How does a small helical protein hold on to a surface that is partly oily and partly charged? Leucines and isoleucines lie close to lysine, arginine and aspartate at this site, and covering the first group risks stripping water from the second. The target is a SKP1 component POZ domain-containing protein from Fagaceae, possibly a single domain of it.

The target sequence is: MANQDAILNTTATSTMKITLKSADDKLFMVKEAIVMEFGVVKFFLENSTNLESTAIPLLNVSGSVLGRVIHYCEKSLSLHLILPPSTLLHLFERVAELILDDEDDESIVELVKAADYLDIKVLLAFVMPSIRKRFGLGDDKAVDFVYSAEAEEIFRRRATPASVGAGT

The starting design, a 66-residue minibinder, is: MTKREKYRFIFRKLKKLYPENQKDLTLEGFEDFFEFFENSPSKKVKKKFYKLVEEFYKELKKEVKK

Here is the predicted structure of the unmutated complex.
Amino acid sequence: MANQDAILNTTATSTMKITLKSADDKLFMVKEAIVMEFGVVKFFLENSTNLESTAIPLLNVSGSVLGRVIHYCEKSLSLHLILPPSTLLHLFERVAELILDDEDDESIVELVKAADYLDIKVLLAFVMPSIRKRFGLGDDKAVDFVYSAEAEEIFRRRATPASVGAGT
Amino acid sequence: MTKREKYRFIFRKLKKLYPENQKDLTLEGFEDFFEFFENSPSKKVKKKFYKLVEEFYKELKKEVKK
């Protein structure tokens, strides 16, 4: 009952929405333009008919992560309109990093894993420079890194008491 | 030059240089995106954003002269 403001919000000209259901059964009414960037969902919708009335389940994504995925996917789409990455890539990446400034390393890894699982290319492009910068990666290895033993060890070290910092 | 005048210069220049990628972008939509940063509660984010806008404005002015 208390969500009329979400219906009347800033996207008045684009009213088509698709309902997504997270692994913990939270429902998200999401603009079609955003959902069509979810490669997994786009493929499902293009190969299925008469499913517009039901929620699309995303079995491996929590509501907390899905909400952040939707938010940053929208920011990435807006930024693509303003700073086309094909020609303004370095500026696109700098603005994306600024938008992501408040996200910690663990939440950024969660975003990349979710974007990869859902096949959201625009979100991967949006977050990848932050992964490369935060973890010192030299090329397009951000997706492989977040599944690597190195990433798991880094998060394991951060979960334990501060280790000896004998550096250079 | 005011911040709004810089945003409008950037918008017009981008539409001229990259018309295919920005055919659906209006001046109002462009300004709304920048207002997101202006309304940020973080002074750090706002300061970094204005610095980035200024750098971009100067780069676009250089391209016109050369």

All structures and binding outcomes here are predicted by computation, not measured in a laboratory. The starting design has no reliable placement on the target, and it serves as the running best until a step outranks it.

What happens if the binder's third helix takes V45Y, L52Q and F56I together? The design ranks worse, and the changes are dropped. They enlarge one side chain, make another polar and remove a ring from the third. Neither version settles convincingly on the target, so no contacts explain the result, and no single change can be blamed.

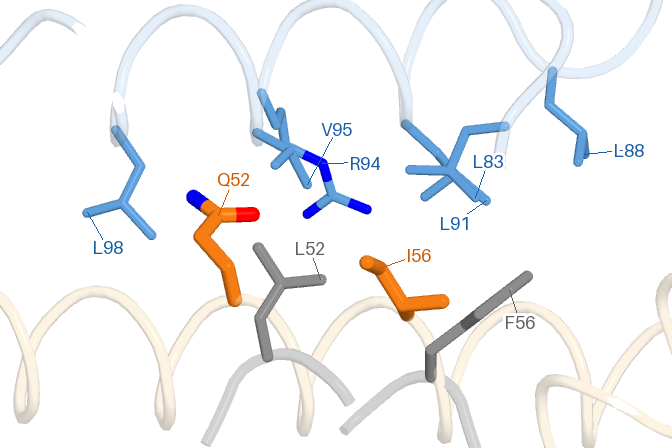
L52Q and F56I are shown near target L88, L91, R94 and L98, with old side chains gray, new ones orange and target residues blue. Here and below, any dashes link polar atoms that lie close in one sampled model; a bond that most other predictions lack is treated as absent in the text.

How does K48Y fare alone, in the same helix? It ranks lower than the starting design, which stays the running best. A flexible, positive side chain becomes a bulky aromatic one, but the binder's position is uncertain both before and after, leaving the structural reason open.

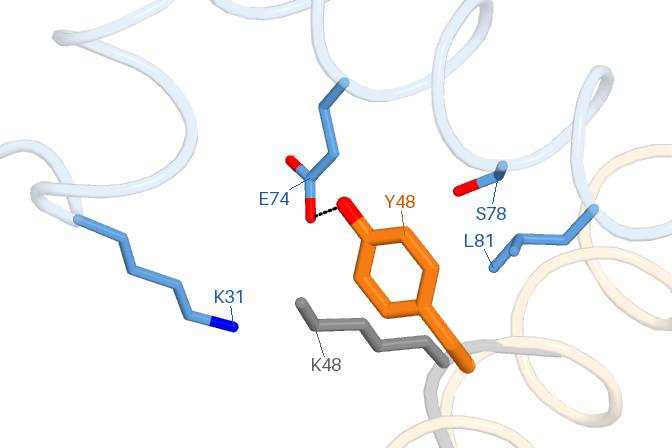
K48Y is shown with target K31, E74, S78 and L81, the old binder laid onto the new pose.

What about Q22Y, in the loop between the binder's first two helices? This ranks far better and becomes the running best. With glutamine there is no dependable pose; now Y22 lies against target I82 and P84 and hydrogen bonds to the backbone of I82. Tyrosine offers a broad nonpolar face and a polar tip, a combination that plausibly anchors the binder where a target helix gives way to a loop.

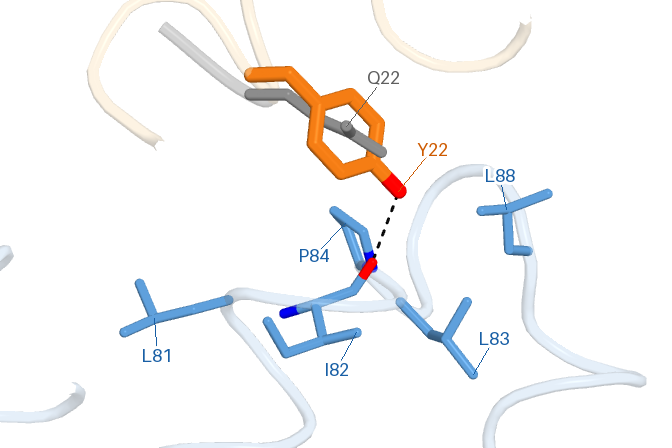
Q22Y is shown with target L81, I82, L83 and P84, the old binder laid onto the new pose.

What follows from combining Y22I with F30L and F36N in the second helix? The variant ranks far worse and is set aside. Beforehand, binder Y22 and F30 both touch target I82, while binder F36 rests on target K75 and I99. Afterward the binder cannot be placed reliably. Losing these rings and the tyrosine's hydrogen bond probably removes too much support, though the share of each change is unknown.

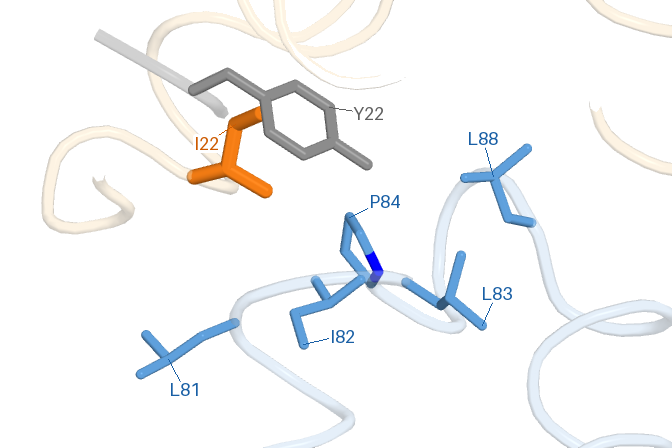
Y22I is shown beside target L81, I82, L83, P84 and L88.

How does the second helix respond to F34H? The design ranks lower, so phenylalanine stays. Neither residue keeps a consistent contact with the target in this comparison, and the interface offers no direct explanation. A more polar ring may suit the binder's own packing less well.

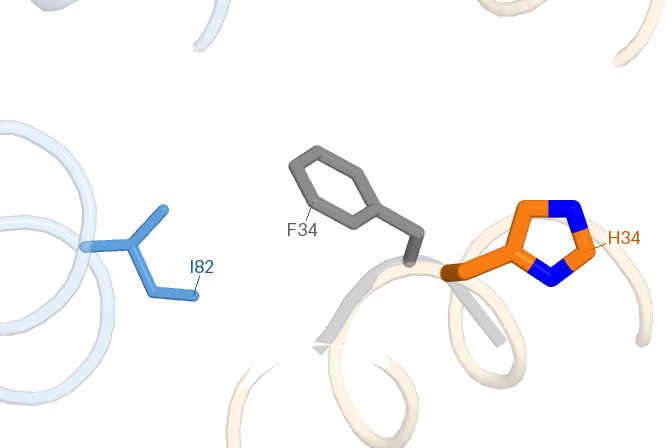
F34H is shown with target I82.

What does K48L do in the third helix? It ranks far worse, and lysine is retained. Binder K48 leans on target L98, whereas the leucine variant has no settled pose. Lysine has a long hydrocarbon stem that can meet a leucine while its charged end stays in water. With target D101 nearby, that dual character may fit better than a purely oily branch.

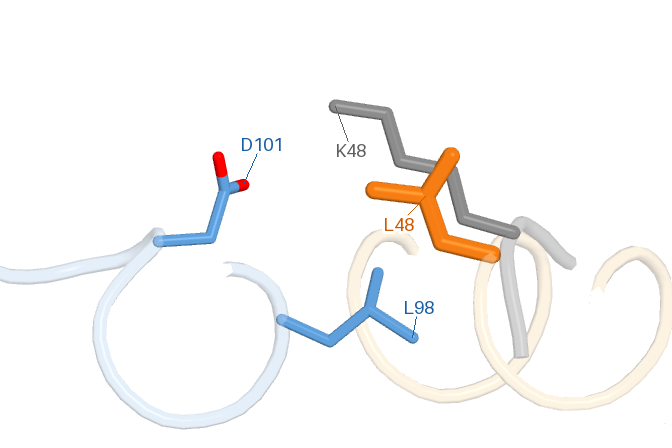
K48L is shown with target L98 and D101.

And V45T, about one turn earlier on that helix? This ranks better and joins Y22 in the running best. Valine simply rests against target D101. Threonine keeps that contact and hydrogen bonds to target D101 and D102, while binder S42 also gains a hydrogen bond to D102. Swapping a methyl for a hydroxyl preserves the shape, so the likely benefit is a polar partner for the carboxylates at little cost in space.

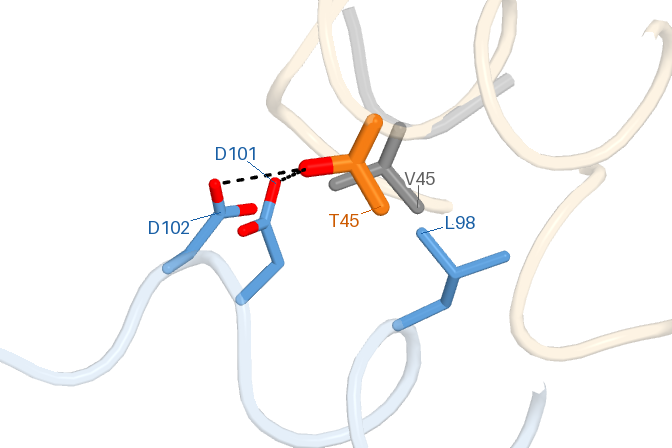
V45T is shown with target L98, D101 and D102.

Where do N21D, T45K and F56N take the design together? It ranks far lower, and none is kept. In the running best, the binder's loop residue N21 touches target P84, T45 bonds to the target's aspartate pair, and F56 meets target L91. The variant loses any clear placement. Lysine near acids might look attractive, but it replaces a compact hydrogen bond donor, and its effect cannot be separated from the added loop charge or the lost ring.

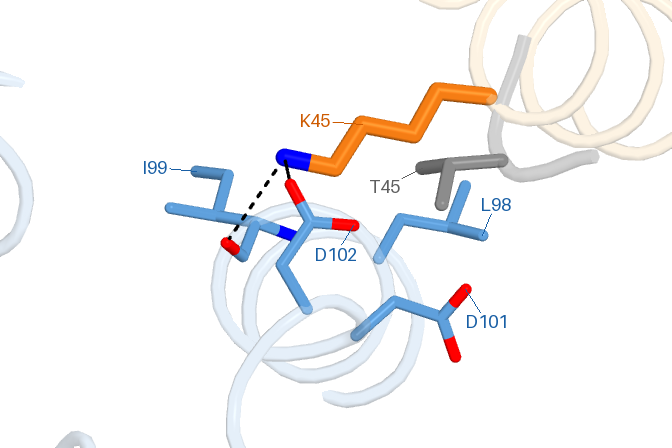
T45K is shown with target L98, I99, D101 and D102.

What comes of adding just a hydroxyl to the third helix, through F56Y? The result ranks far worse, leaving the running best as it is. Phenylalanine contacts target L91; tyrosine reaches both L91 and L88, while binder F34 loses a contact it now has with target I82. That distant loss may matter, but the contacts do not fully explain so large a drop.

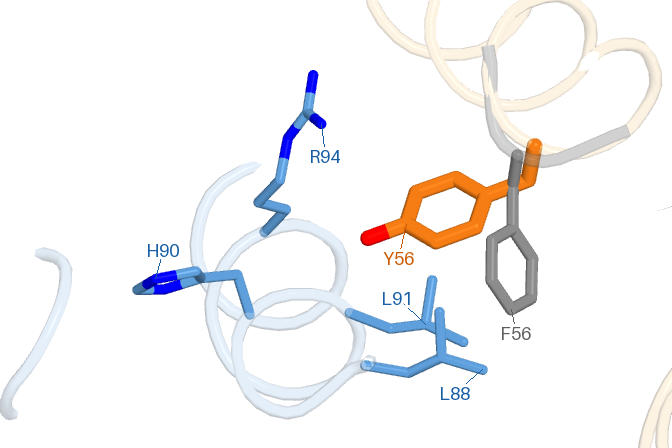
F56Y is shown with target L88, H90, L91 and R94.

How does F33I, in the second helix, compare? It ranks worse and is discarded. Binder F33 spans target S78, L79, I82 and I99, but isoleucine reaches only S78 and I99. The binder shifts and trades other contacts, gaining a salt bridge from its D32 to target K75 while its F34 leaves target I82. The new interactions apparently cannot replace the coverage of the broad ring.

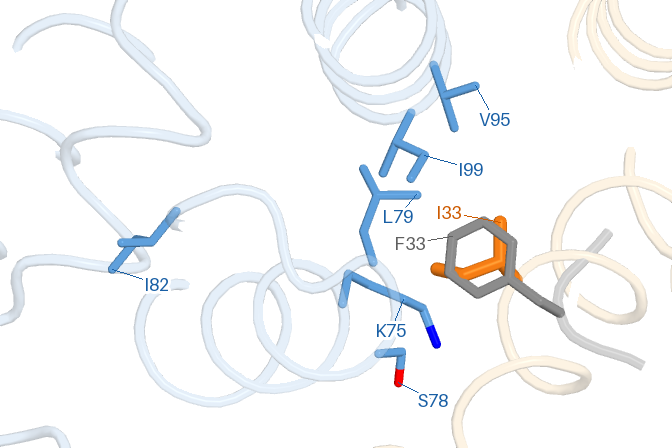
F33I is shown among target K75, S78, L79, I82, V95 and I99.

What is the effect of T26I, near the start of the second helix? The variant ranks far lower, so this step leaves threonine in place. Binder T26 has no lasting contact with the target, yet with isoleucine the whole pose becomes uncertain. No lost contact of the threonine accounts for this, and the result speaks only for the surrounding sequence in which it is tried.

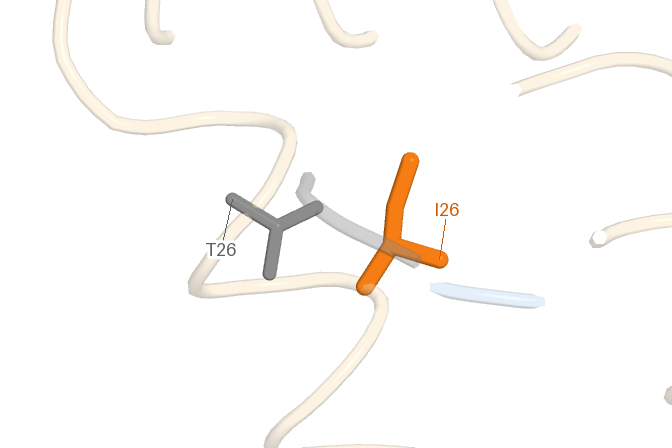
T26I is shown with no target residue close enough to be drawn.

Would F34Y move the design up or down? It ranks far worse, and F34 remains. In this running best the phenylalanine touches target I82, which tyrosine fails to do consistently. The pose moves, and binder F30 also leaves I82, despite new hydrogen bonds elsewhere. Both histidine and tyrosine rank below phenylalanine at position 34, suggesting a preference for a wholly nonpolar ring, perhaps through its influence on neighboring side chains.

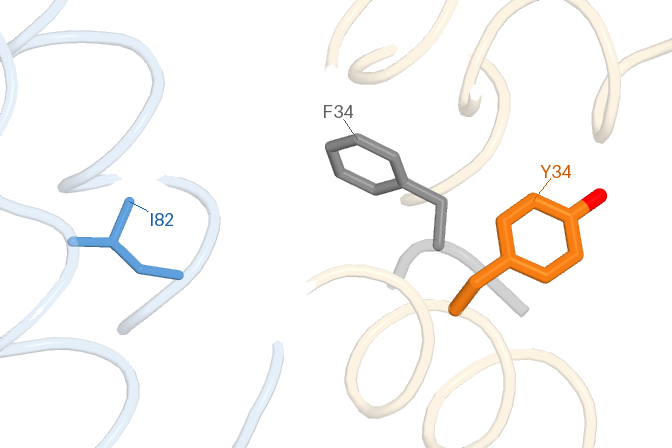
F34Y is shown with target I82.

What does the third helix make of F49I? This ranks far lower and is not carried forward. Binder F49 sits against target L98, while the isoleucine variant finds no trustworthy pose. Both residues are hydrophobic, but isoleucine is smaller and branches next to the backbone. The ring's shape may be needed to meet the target, to support the binder's fold, or both.

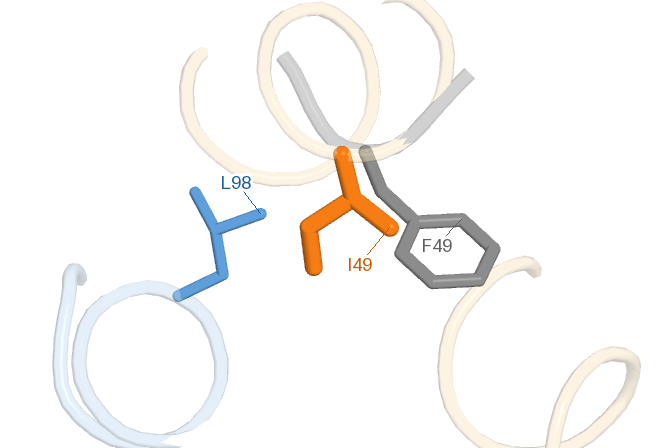
F49I is shown with target L98, the variant laid onto the earlier design's pose.

What happens when T26I, F36Y and F56Y arrive together? The design ranks better, and all three enter the running best. The pose shifts, and binder position 26, previously without a stable contact, now nestles against target L8, L81 and I82. Binder Y36 keeps the contacts with target K75 and I99, and Y56 stays on target L91. The hydrogen bond to the backbone of target I82 passes from binder Y22 to Y18, and binder P19 gains target L8.

T26I and F56Y each rank far worse alone, and F36Y is not tested separately, so the credit belongs to the combination. It plausibly allows a different seating, in which isoleucine has a hydrophobic patch to cover.

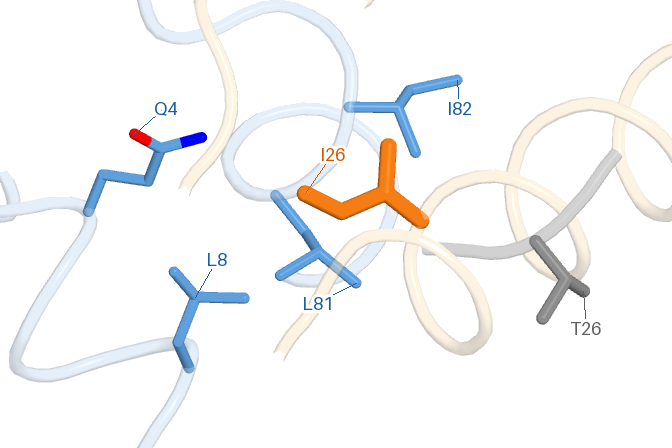
T26I is shown with target Q4, L8, L81 and I82, the old binder laid onto the new pose.

How does K44R, early in the third helix, affect the ranking? The design ranks about the same, and lysine stays. Binder K44 only grazes target D101, whereas arginine forms salt bridges with D101 and D102. Surface ion pairs must pay for displaced water and lost flexibility, which may be why these bring no clear predicted gain.

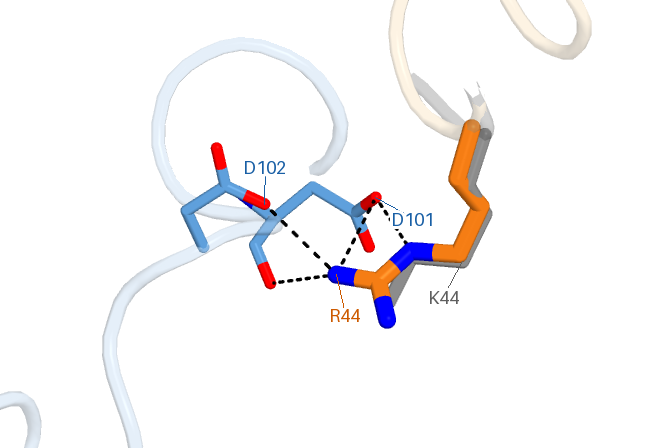
K44R is shown with target D101 and D102.

What about Y7F and L14A in the first helix, together with S40K in a loop? They rank far worse as a group and are dropped. Binder L14 rests on target L88, which alanine scarcely reaches; positions 7 and 40 make no consistent target contact in either version. As the pose shifts, binder Y18 loses target I82 and P19 loses target L8, although Y56 gains contacts. Shortening L14 is a plausible cause, but this step does not isolate it.

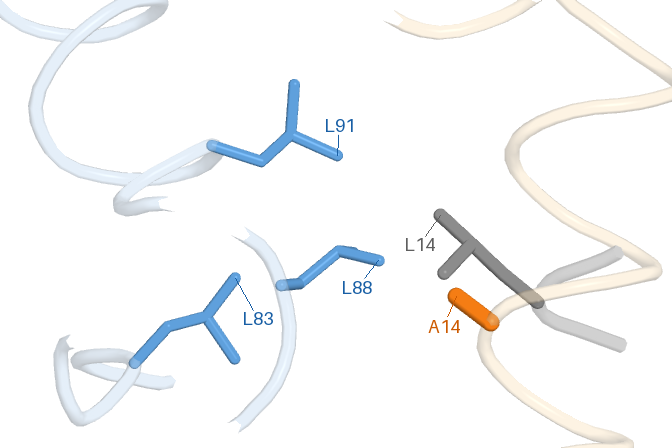
L14A is shown with target L83, L88 and L91.

What does reversing a charge with E28K do in the second helix? The ranking is essentially unchanged, and the running best keeps glutamate. Neither side chain holds a contact with the target, consistent with an exposed position that accepts either charge.

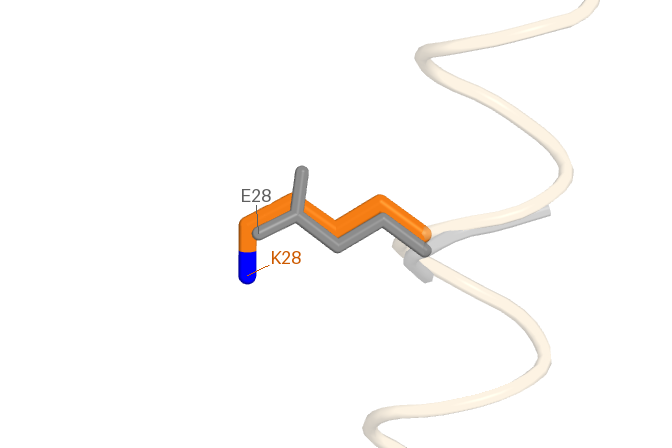
E28K is shown with no target residue near enough to be drawn.

The best design overall carries Q22Y, T26I, F36Y, V45T and F56Y. It ranks far better than the start and has a confidently predicted interface.

Its sequence is: MTKREKYRFIFRKLKKLYPENYKDLILEGFEDFFEYFENSPSKKTKKKFYKLVEEYYKELKKEVKK

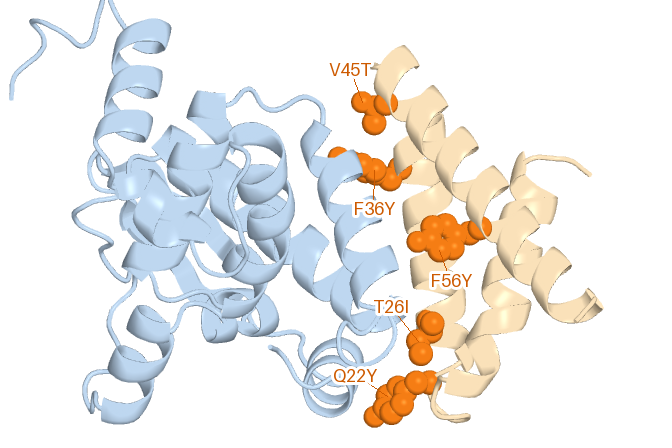
The whole final complex is shown with the target pale blue, the binder pale orange and the side chains that differ from the start as orange spheres.

What, then, does this target want from a binder? The predictions favor a broad hydrophobic face rich in rings. Binder I26, F30 and F33 gather around target I82, with binder L25 on the adjacent L81. Binder Y36, F37, F49 and L52 cover the stretch containing target V95, L98 and I99, while binder L14 and Y56 meet target L88 and L91, respectively. In the binder's first loop, tyrosines supply both packing and hydrogen bonds: Y18 bonds to the backbone of target I82, and Y22 ends up against target L8, bonded to N9.

At the charged margin, the predictions favor small hydroxyl side chains, with binder T45 bonding to target D101 and D102 and binder S42 to D102. Complementary charges accompany them, pairing binder K48 with target D101 and binder E55 with target R94, though further salt bridges from position 44 add no clear benefit.

The predictions argue against replacing the binder's F33 or F49 with isoleucine, making its F34 more polar, or exchanging its K48 for leucine. They favor I26 and Y56 only in the combination that includes Y36, so those choices are best judged together, in the pose they share.